Client: The target is a UPF0033 domain-containing protein from Pseudomonadota: MGLFGGKKQTATPATASQVALDDGRSVNVDEWVDCLGDSCPRPQLMTKKALGKAASGQIVGVKIDNPTSYEAVLAMLPELGGTLLGSPKGERGWQVVIRRN

My starting antibody Fv, numbered sequentially along each chain, is: VH: QVQLQQSGPGLVKPSQTLSLTCGISGDLISDTIYAWNWLRQSPSRGLEWLGRTFQNYPGRNDYAVSMKSRITINPDTSRNQFSLQLNSVTPEDTAVYYCARSIIFSPGGPILNFDVWGRGTLVTVSS VL: QSVLTQPPSASGTPGQRVTISCSGSSSKSWLGGINWYQQVPGKPPKLLIYYNNKRPSGVSDRFSGSKSGTSASLAISGLQSEDEADYYCEALHVFTVQYVFGGGTKLTVL

Computed backbone of the complex, before any changes:
Amino acid sequence: MGLFGGKKQTATPATASQVALDDGRSVNVDEWVDCLGDSCPRPQLMTKKALGKAASGQIVGVKIDNPTSYEAVLAMLPELGGTLLGSPKGERGWQVVIRRN
Amino acid sequence: QVQLQQSGPGLVKPSQTLSLTCGISGDLISDTIYAWNWLRQSPSRGLEWLGRTFQNYPGRNDYAVSMKSRITINPDTSRNQFSLQLNSVTPEDTAVYYCARSIIFSPGGPILNFDVWGRGTLVTVSS
Amino acid sequence: QSVLTQPPSASGTPGQRVTISCSGSSSKSWLGGINWYQQVPGKPPKLLIYYNNKRPSGVSDRFSGSKSGTSASLAISGLQSEDEADYYCEALHVFTVQYVFGGGTKLTVL
Repeated sequence: MGLFGGKKQTATPATASQVALDDGRSVNVDEWVDCLGDSCPRPQLMTKKALGKAASGQIVGVKIDNPTSYEAVLAMLPELGGTLLGSPKGERGWQVVIRRN
Repeated sequence: QVQLQQSGPGLVKPSQTLSLTCGISGDLISDTIYAWNWLRQSPSRGLEWLGRTFQNYPGRNDYAVSMKSRITINPDTSRNQFSLQLNSVTPEDTAVYYCARSIIFSPGGPILNFDVWGRGTLVTVSS
Repeated sequence: QSVLTQPPSASGTPGQRVTISCSGSSSKSWLGGINWYQQVPGKPPKLLIYYNNKRPSGVSDRFSGSKSGTSASLAISGLQSEDEADYYCEALHVFTVQYVFGGGTKLTVL
């Protein structure tokens, strides 16, 4: 029945690293960076650090609840060699999901 | 179509508070994808960003470093508007003041800073 | 110094291609990209280019932007009399979230 009826599977076997994106994709996050409760510039610095050490194709997730830091992180991604896959809401703030190019 | 409509006095005396209001039509200030900005422009200083507010985190405003001791930006969701207060003005605060929208928090969308502007309000600070 | 420097003026004749430069200090703090605005006298600025080279909907493809190192350029191809205006670059300092504008360039169409 899973092949018909137009329904999407909403659950791959759950892992601590899996995130559902707003467009219906699910991705496995290779490294989480916890920036909840942080102010500028820590979320920016931690994102830069994580993308700098990630291998090409790896997925970095950044948890941010400060809207100022959120904008700055999104703005810097192309220069850091990251592609934004999505920013789904977490239990608080955003889960910024980034692929290292 | 989004429009920003500014109002407030065009003449303010030195040491008083400059107060302006920006009304929003075509959008809701409560929409969490937007940030709402004040800027100004003068012959001596050019274009300057002053600060912004957002509704997705009420009470979290960003201000220009040069202004943060004197500036307050307040959203008003019931009137669909936001205001600027600038304390202790001097003649150097004479400028055309603009309100402007940013799109920052749209999922997967681009960041568009200052994509919609008000018409501007000339404020003269003079005795 | 977090200053964006533009030439105070530029000129061209109809049909020509004109470029306007925007130079910043050598600082990695400008990671957020360069935006460009057109201001016709008596009107507010209008967003022309965002994030170095992207055009918002409704902006003519005669306008293009580029960035290399600490320098950015706005190019206007097929120059028209209505392009006579002031042009401003702007950048975000991503670590402090401060927006800085260049001093502006007055473009005259001869």

Consultant: Every structure and binding effect here is a model's prediction, with no assay behind it.

Client: The first mutant is heavy N56L+Y57M+F105I. Asn56 grazes target Pro67 and Trp94. Tyr57 packs on both and hydrogen-bonds to target Asp65's backbone, while Phe105 contacts target Pro67, Tyr70 and Trp94. Which direction does binding move?

Consultant: Sharply downward, by prediction. Heavy Leu56 and Ile105 touch target Trp94, but Met57 lies against target Asp65 and Asn66, without the hydrogen bond. Removing two aromatic rings probably leaves target Pro67 poorly covered.

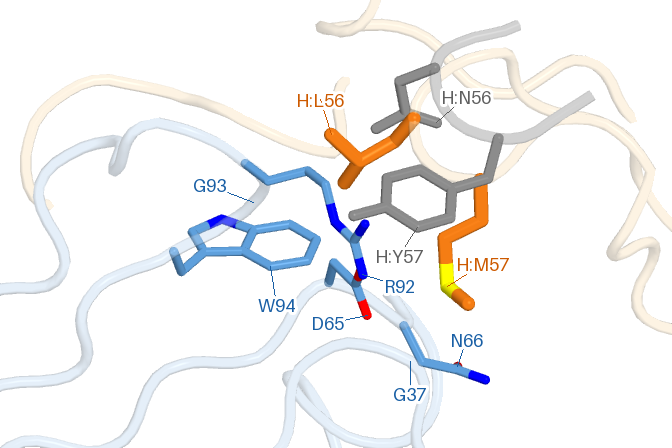
Heavy Y57M+N56L near target Asp65, Asn66 and Trp94, with old side chains gray, new ones orange and target residues blue. Throughout, dashed lines are the polar contacts of just the one model drawn; the text goes by what most predictions agree on, which may be fewer bonds.

Client: Can I order heavy F105I+S106R without worrying about losing binding? In CDR-H3, Phe105 has those same three partners and Ser106 has no steady one.

Consultant: Yes, predicted binding improves, so this becomes the template. Heavy Ile105 packs on target Glu71 and Leu74, its backbone hydrogen-bonding to Glu71. Heavy Arg106 only brushes target Leu74, while heavy Pro107 gains target Leu74 and Leu84. The loop seems to settle against the helix, though neither edit earns credit alone.

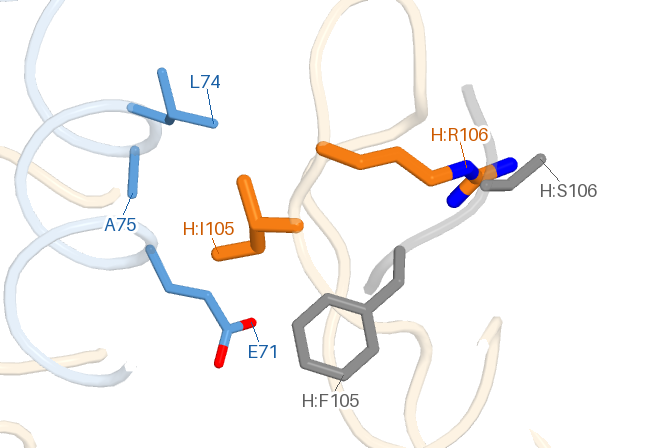
Heavy F105I+S106R beside target Glu71, Leu74 and Ala75.

Client: Heavy Tyr57 now rests on target Pro67 and Trp94, heavy Pro107 on those leucines, and light Trp30 skims target Glu79. Statement: heavy Y57M+P107R with light W30K would impair recognition. True?

Consultant: True, the predicted loss is severe. The antibody shifts: heavy Met57 trades target Trp94 for Asn66, heavy Arg107 hydrogen-bonds to target Asp22's backbone, and light Lys30 finds no partner. A charged side chain plausibly suits the leucine patch poorly.

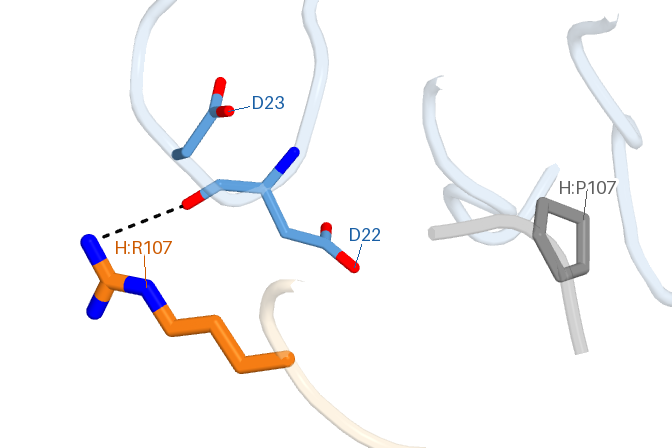
Heavy P107R near target Asp22 and Asp23.

Client: If we swap in heavy Y57M+I103G, does the binder hold on differently? Tyr57 covers target Pro67 and Trp94; Ile103 grazes target Glu71.

Consultant: Yes, it is expected to lose much of its hold. Heavy Gly103 still grazes target Glu71, but heavy Met57 merely brushes target Asp65. Losing the ring may matter, and glycine may loosen CDR-H3, where Pro107 leaves target Leu74.

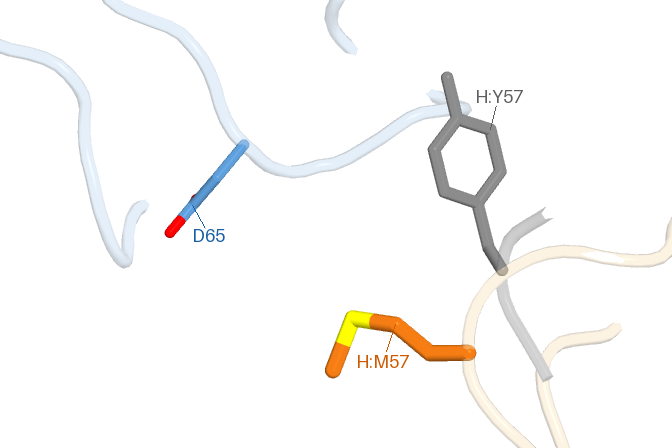
Heavy Y57M beside target Asp65.

Client: Heavy Arg60 leans on target Pro67, and light Tyr99 has no steady contact. Which way does binding go with heavy R60S and light Y99R?

Consultant: Nowhere; the prediction stays about flat, so the template stands. In a shifted pose, heavy Ser60 meets target Trp94 and light Arg99 forms a salt bridge with target Glu71. Heavy Ile105 loses its hydrogen bond to that glutamate, so gains and losses may cancel.

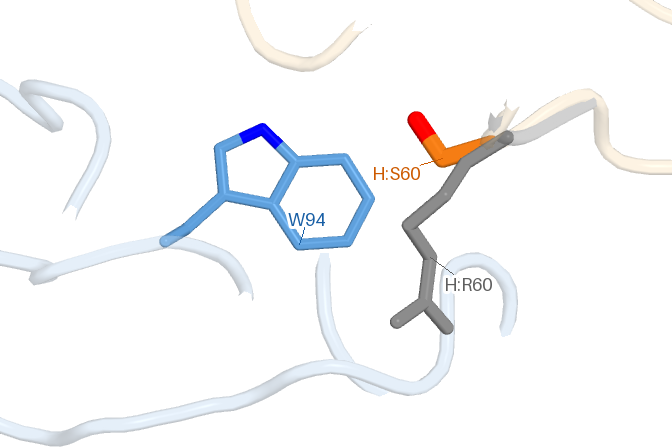
Heavy R60S beside target Trp94.

Client: Is heavy A35G+Y57M+I103G safe to order? Ala35 in CDR-H1 has no steady partner, Tyr57 contacts target Pro67 and Trp94, and Ile103 skims target Glu71.

Consultant: No, modelled binding drops steeply. Neither glycine contacts the target, heavy Met57 keeps only target Pro67, and heavy Ile105's hydrogen bond disappears. Extra loop flexibility could be compounding the missing ring.

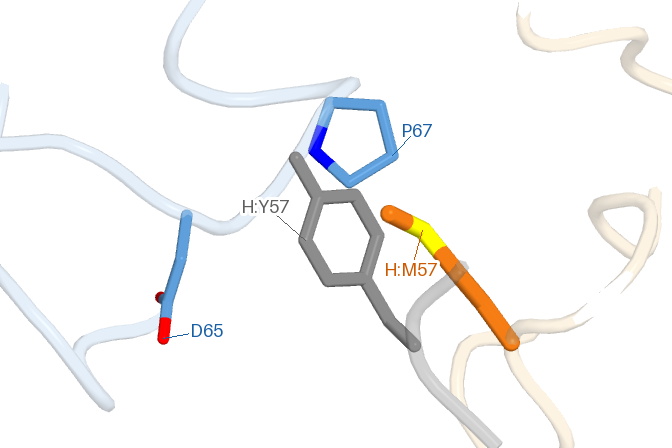
Heavy Y57M near target Asp65 and Pro67.

Client: Heavy Ile111 touches target Ala75, and light Phe95 in CDR-L3 nestles among target Pro41, Gln44, Leu45 and Met76. Heavy I111L with light F95D would impair recognition. True?

Consultant: True, and badly, in the prediction. No reliable binding arrangement emerges, so the new contacts are unknown. I suspect the aspartate, since burying charge against a largely nonpolar surface is costly, but the leucine may contribute.

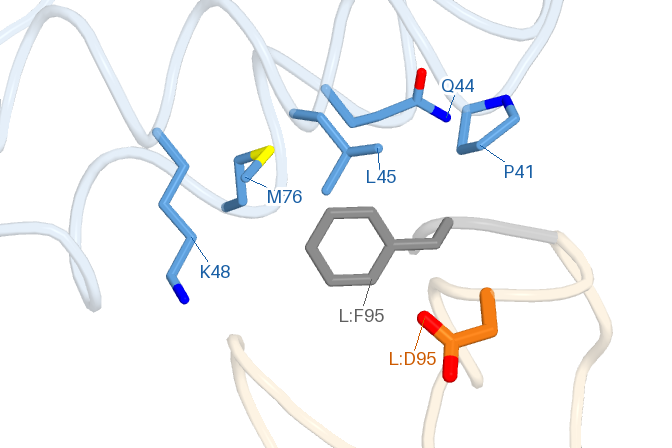
Light F95D laid onto the template's pose, near target Pro41, Gln44, Leu45 and Met76.

Client: Does heavy Y57V+I104K+P107V change the grip? Tyr57 sits on target Pro67 and Trp94, Ile104 on target Glu71, and Pro107 on target Leu74 and Leu84.

Consultant: Yes, the computed grip is far weaker. Heavy Val57 keeps both partners and heavy Lys104 gains a salt bridge to target Glu71. However, heavy Ile105 loses that glutamate, and heavy Val107 exchanges target Leu74 for Leu85. The bridge apparently cannot compensate for smaller or displaced packing groups.

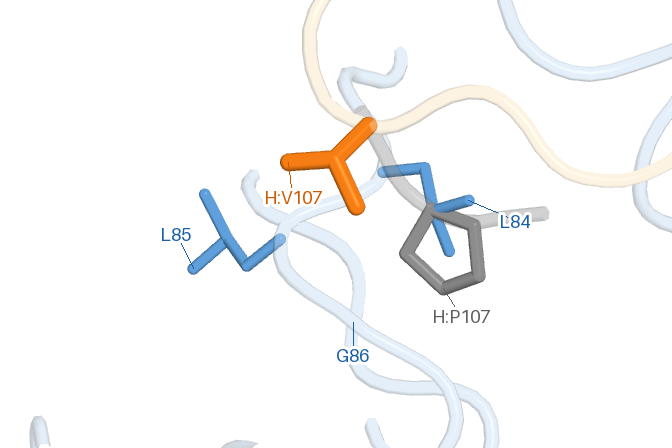
Heavy P107V near target Leu84, Leu85 and Gly86.

Client: Where does binding go with heavy I105K+P107W? Ile105 holds target Glu71 and Leu74, and Pro107 holds target Leu74 and Leu84.

Consultant: Far downward, the prediction says. The pose changes, putting heavy Lys105 on target Trp94 and heavy Trp107 on target Lys89, Gly93 and Trp94. Both abandon the leucine patch, which seems to prefer compact nonpolar side chains.

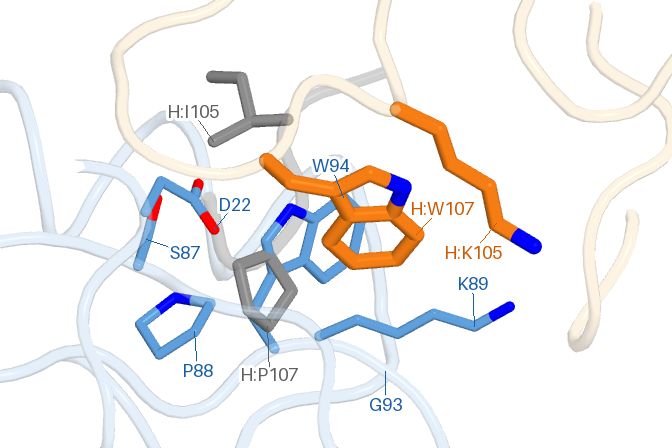
Heavy P107W+I105K near target Lys89, Gly93 and Trp94.

Client: Can I order heavy N56L with light K28N+S29I without losing binding? None of the three old residues steadily contacts the template's target.

Consultant: Yes, binding is predicted to improve, making this the new template. Light Asn28 just brushes target Lys48; the other two remain out of contact. Elsewhere, light Leu31 gains target Lys48, heavy Ile105 gains target Ala75, and heavy Ile111 gains target Pro78. Removing a positive charge near target Lys48 might help, but the contacts don't single out an edit.

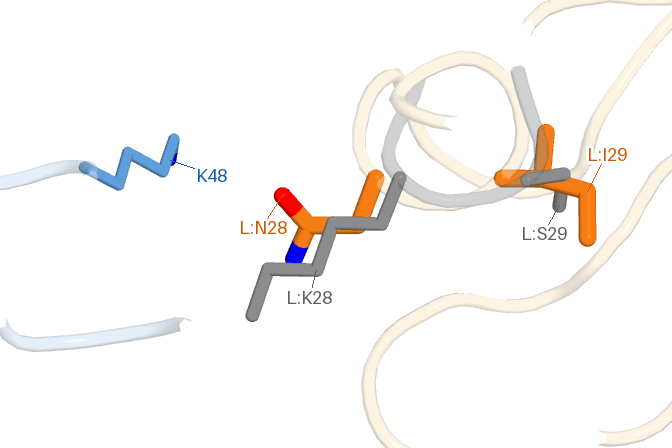
Light K28N+S29I near target Lys48.

Client: Heavy Ile104 now grazes target Glu71, and light Val97 touches target Thr68. Light Tyr51 in CDR-L2 packs on target Pro78 and hydrogen-bonds to the backbone at target Ala75 and Glu79. Heavy I104V with light Y51D+V97S would impair recognition. True?

Consultant: True, predicted recognition suffers greatly. In an altered pose, heavy Val104 skims target Tyr70 and Trp94, light Ser97 contacts target Cys40 and Thr68, and light Asp51 loses every partner. Aspartate lacks tyrosine's reach, and target Glu79 may repel it.

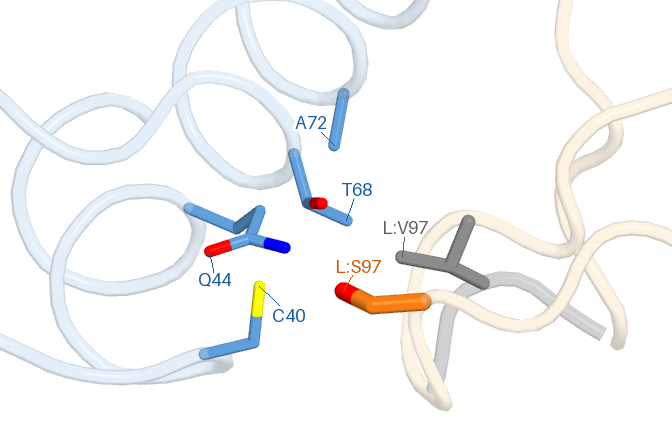
Light V97S near target Cys40 and Thr68.

Client: Heavy Arg106 brushes target Leu74, and heavy Ile111 covers target Ala75 and Pro78. Light Val94 touches target Met76, and its backbone hydrogen-bonds to target Gln44. Does heavy R106I+I111H with light V94T hold on differently?

Consultant: Yes, much less well in the model. Both heavy positions keep their partners, and light Thr94 keeps the hydrogen bond but loses target Met76. Added polarity against nonpolar surfaces may hurt, though these modest contact changes hardly explain so large a drop.

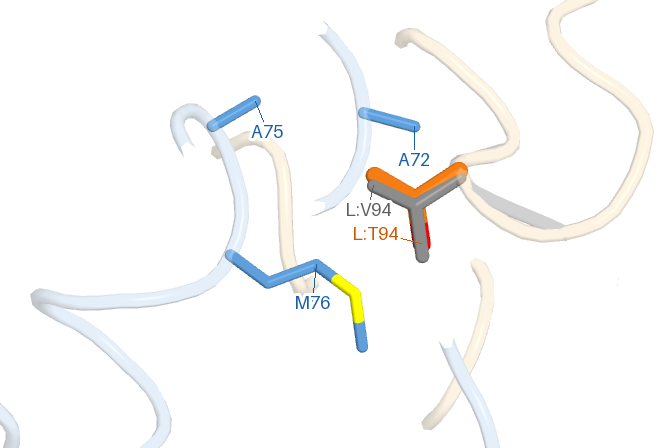
Light V94T near target Ala72, Ala75 and Met76.

Client: Which direction does heavy Y57M+I104L take binding? Tyr57 still contacts target Pro67 and Trp94, with Ile104 grazing target Glu71.

Consultant: Steeply downward, as computed. Heavy Leu104 takes over target Pro67 and Trp94, while heavy Met57 moves to target Asp65 and Asn66. That rearrangement seems to pull heavy Ile105 off target Glu71.

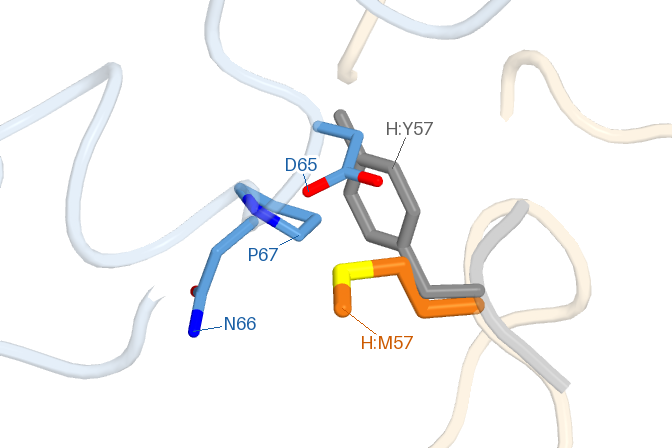
Heavy Y57M near target Asp65, Asn66 and Pro67.

Client: Can I safely order heavy Y57M+I111L+L112G? Tyr57 has those same partners, Ile111 lies on target Ala75 and Pro78, and Leu112 has no steady contact.

Consultant: No, expect a large drop. Heavy Met57 retains only target Pro67, and neither heavy Leu111 nor Gly112 engages the target. Heavy Pro107 also loses target Tyr70 and Leu74, suggesting that CDR-H3 no longer seats properly.

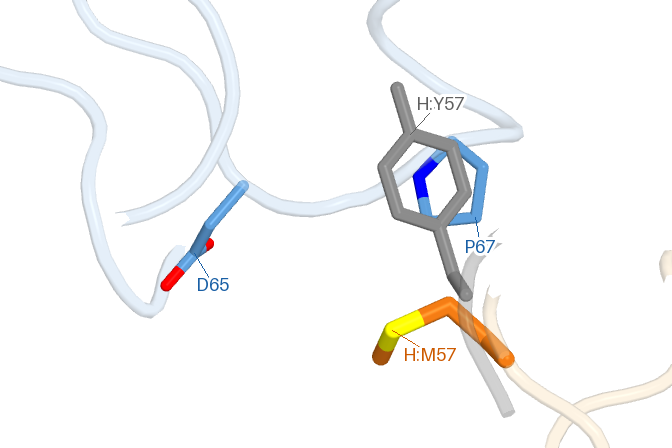
Heavy Y57M beside target Asp65 and Pro67.

Client: Light Ile34 in CDR-L1 has no steady partner, while heavy Tyr57 spans target Pro67 and Trp94. Heavy Y57M with light I34V would impair recognition. True?

Consultant: True, predicted recognition is plainly worse. Light Val34 stays out of contact, heavy Met57 misses target Trp94, and the pose shifts. Every Y57M mutant fares worse, which implicates the lost ring, although that edit never appears alone.

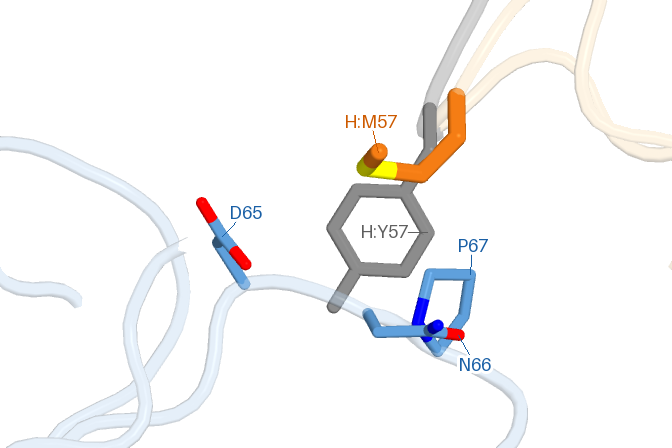
Heavy Y57M alongside target Asp65, Asn66 and Pro67.

Client: Which design is best overall?

Consultant: The template carrying heavy N56L+F105I+S106R and light K28N+S29I. It is predicted to bind far better than the start, with a confidently modelled interface: VH: QVQLQQSGPGLVKPSQTLSLTCGISGDLISDTIYAWNWLRQSPSRGLEWLGRTFQLYPGRNDYAVSMKSRITINPDTSRNQFSLQLNSVTPEDTAVYYCARSIIIRPGGPILNFDVWGRGTLVTVSS VL: QSVLTQPPSASGTPGQRVTISCSGSSSNIWLGGINWYQQVPGKPPKLLIYYNNKRPSGVSDRFSGSKSGTSASLAISGLQSEDEADYYCEALHVFTVQYVFGGGTKLTVL

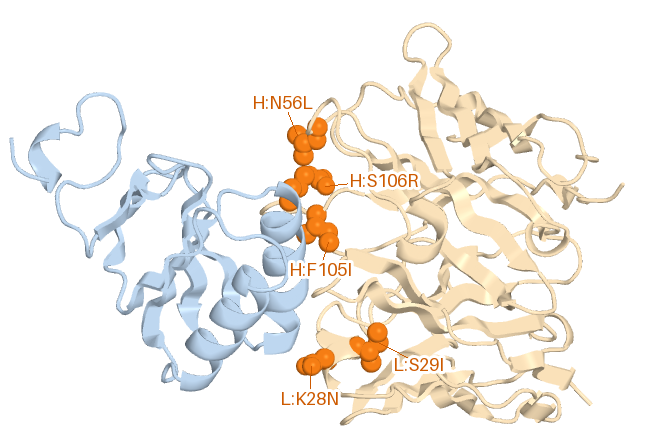
The final complex, with the target pale blue, the binder pale orange and side chains differing from the start as orange spheres.

Client: What does this target want from a binder?

Consultant: The predictions favor compact nonpolar side chains at heavy Ile105, Pro107 and Ile111, covering target Leu74, Ala75, Pro78 and Leu84. They favor aromatic rings around that core: heavy Tyr57 on target Pro67 and Trp94, light Tyr51 on target Pro78, and light Phe95 on target Pro41 and Leu45.

Polar anchors complete the modelled interface. Target Glu71 takes a salt bridge from heavy Arg52 and a backbone hydrogen bond from heavy Ile105. Target Glu79 pairs with light Asn52 and Lys67, and target Gln44 with light Val94's backbone.

The predictions argue against replacing those rings, putting charge or bulk on the leucine patch, introducing glycines into CDR-H3, or gaining a salt bridge at the expense of packing. Since the edits come in groups, these preferences remain inferences.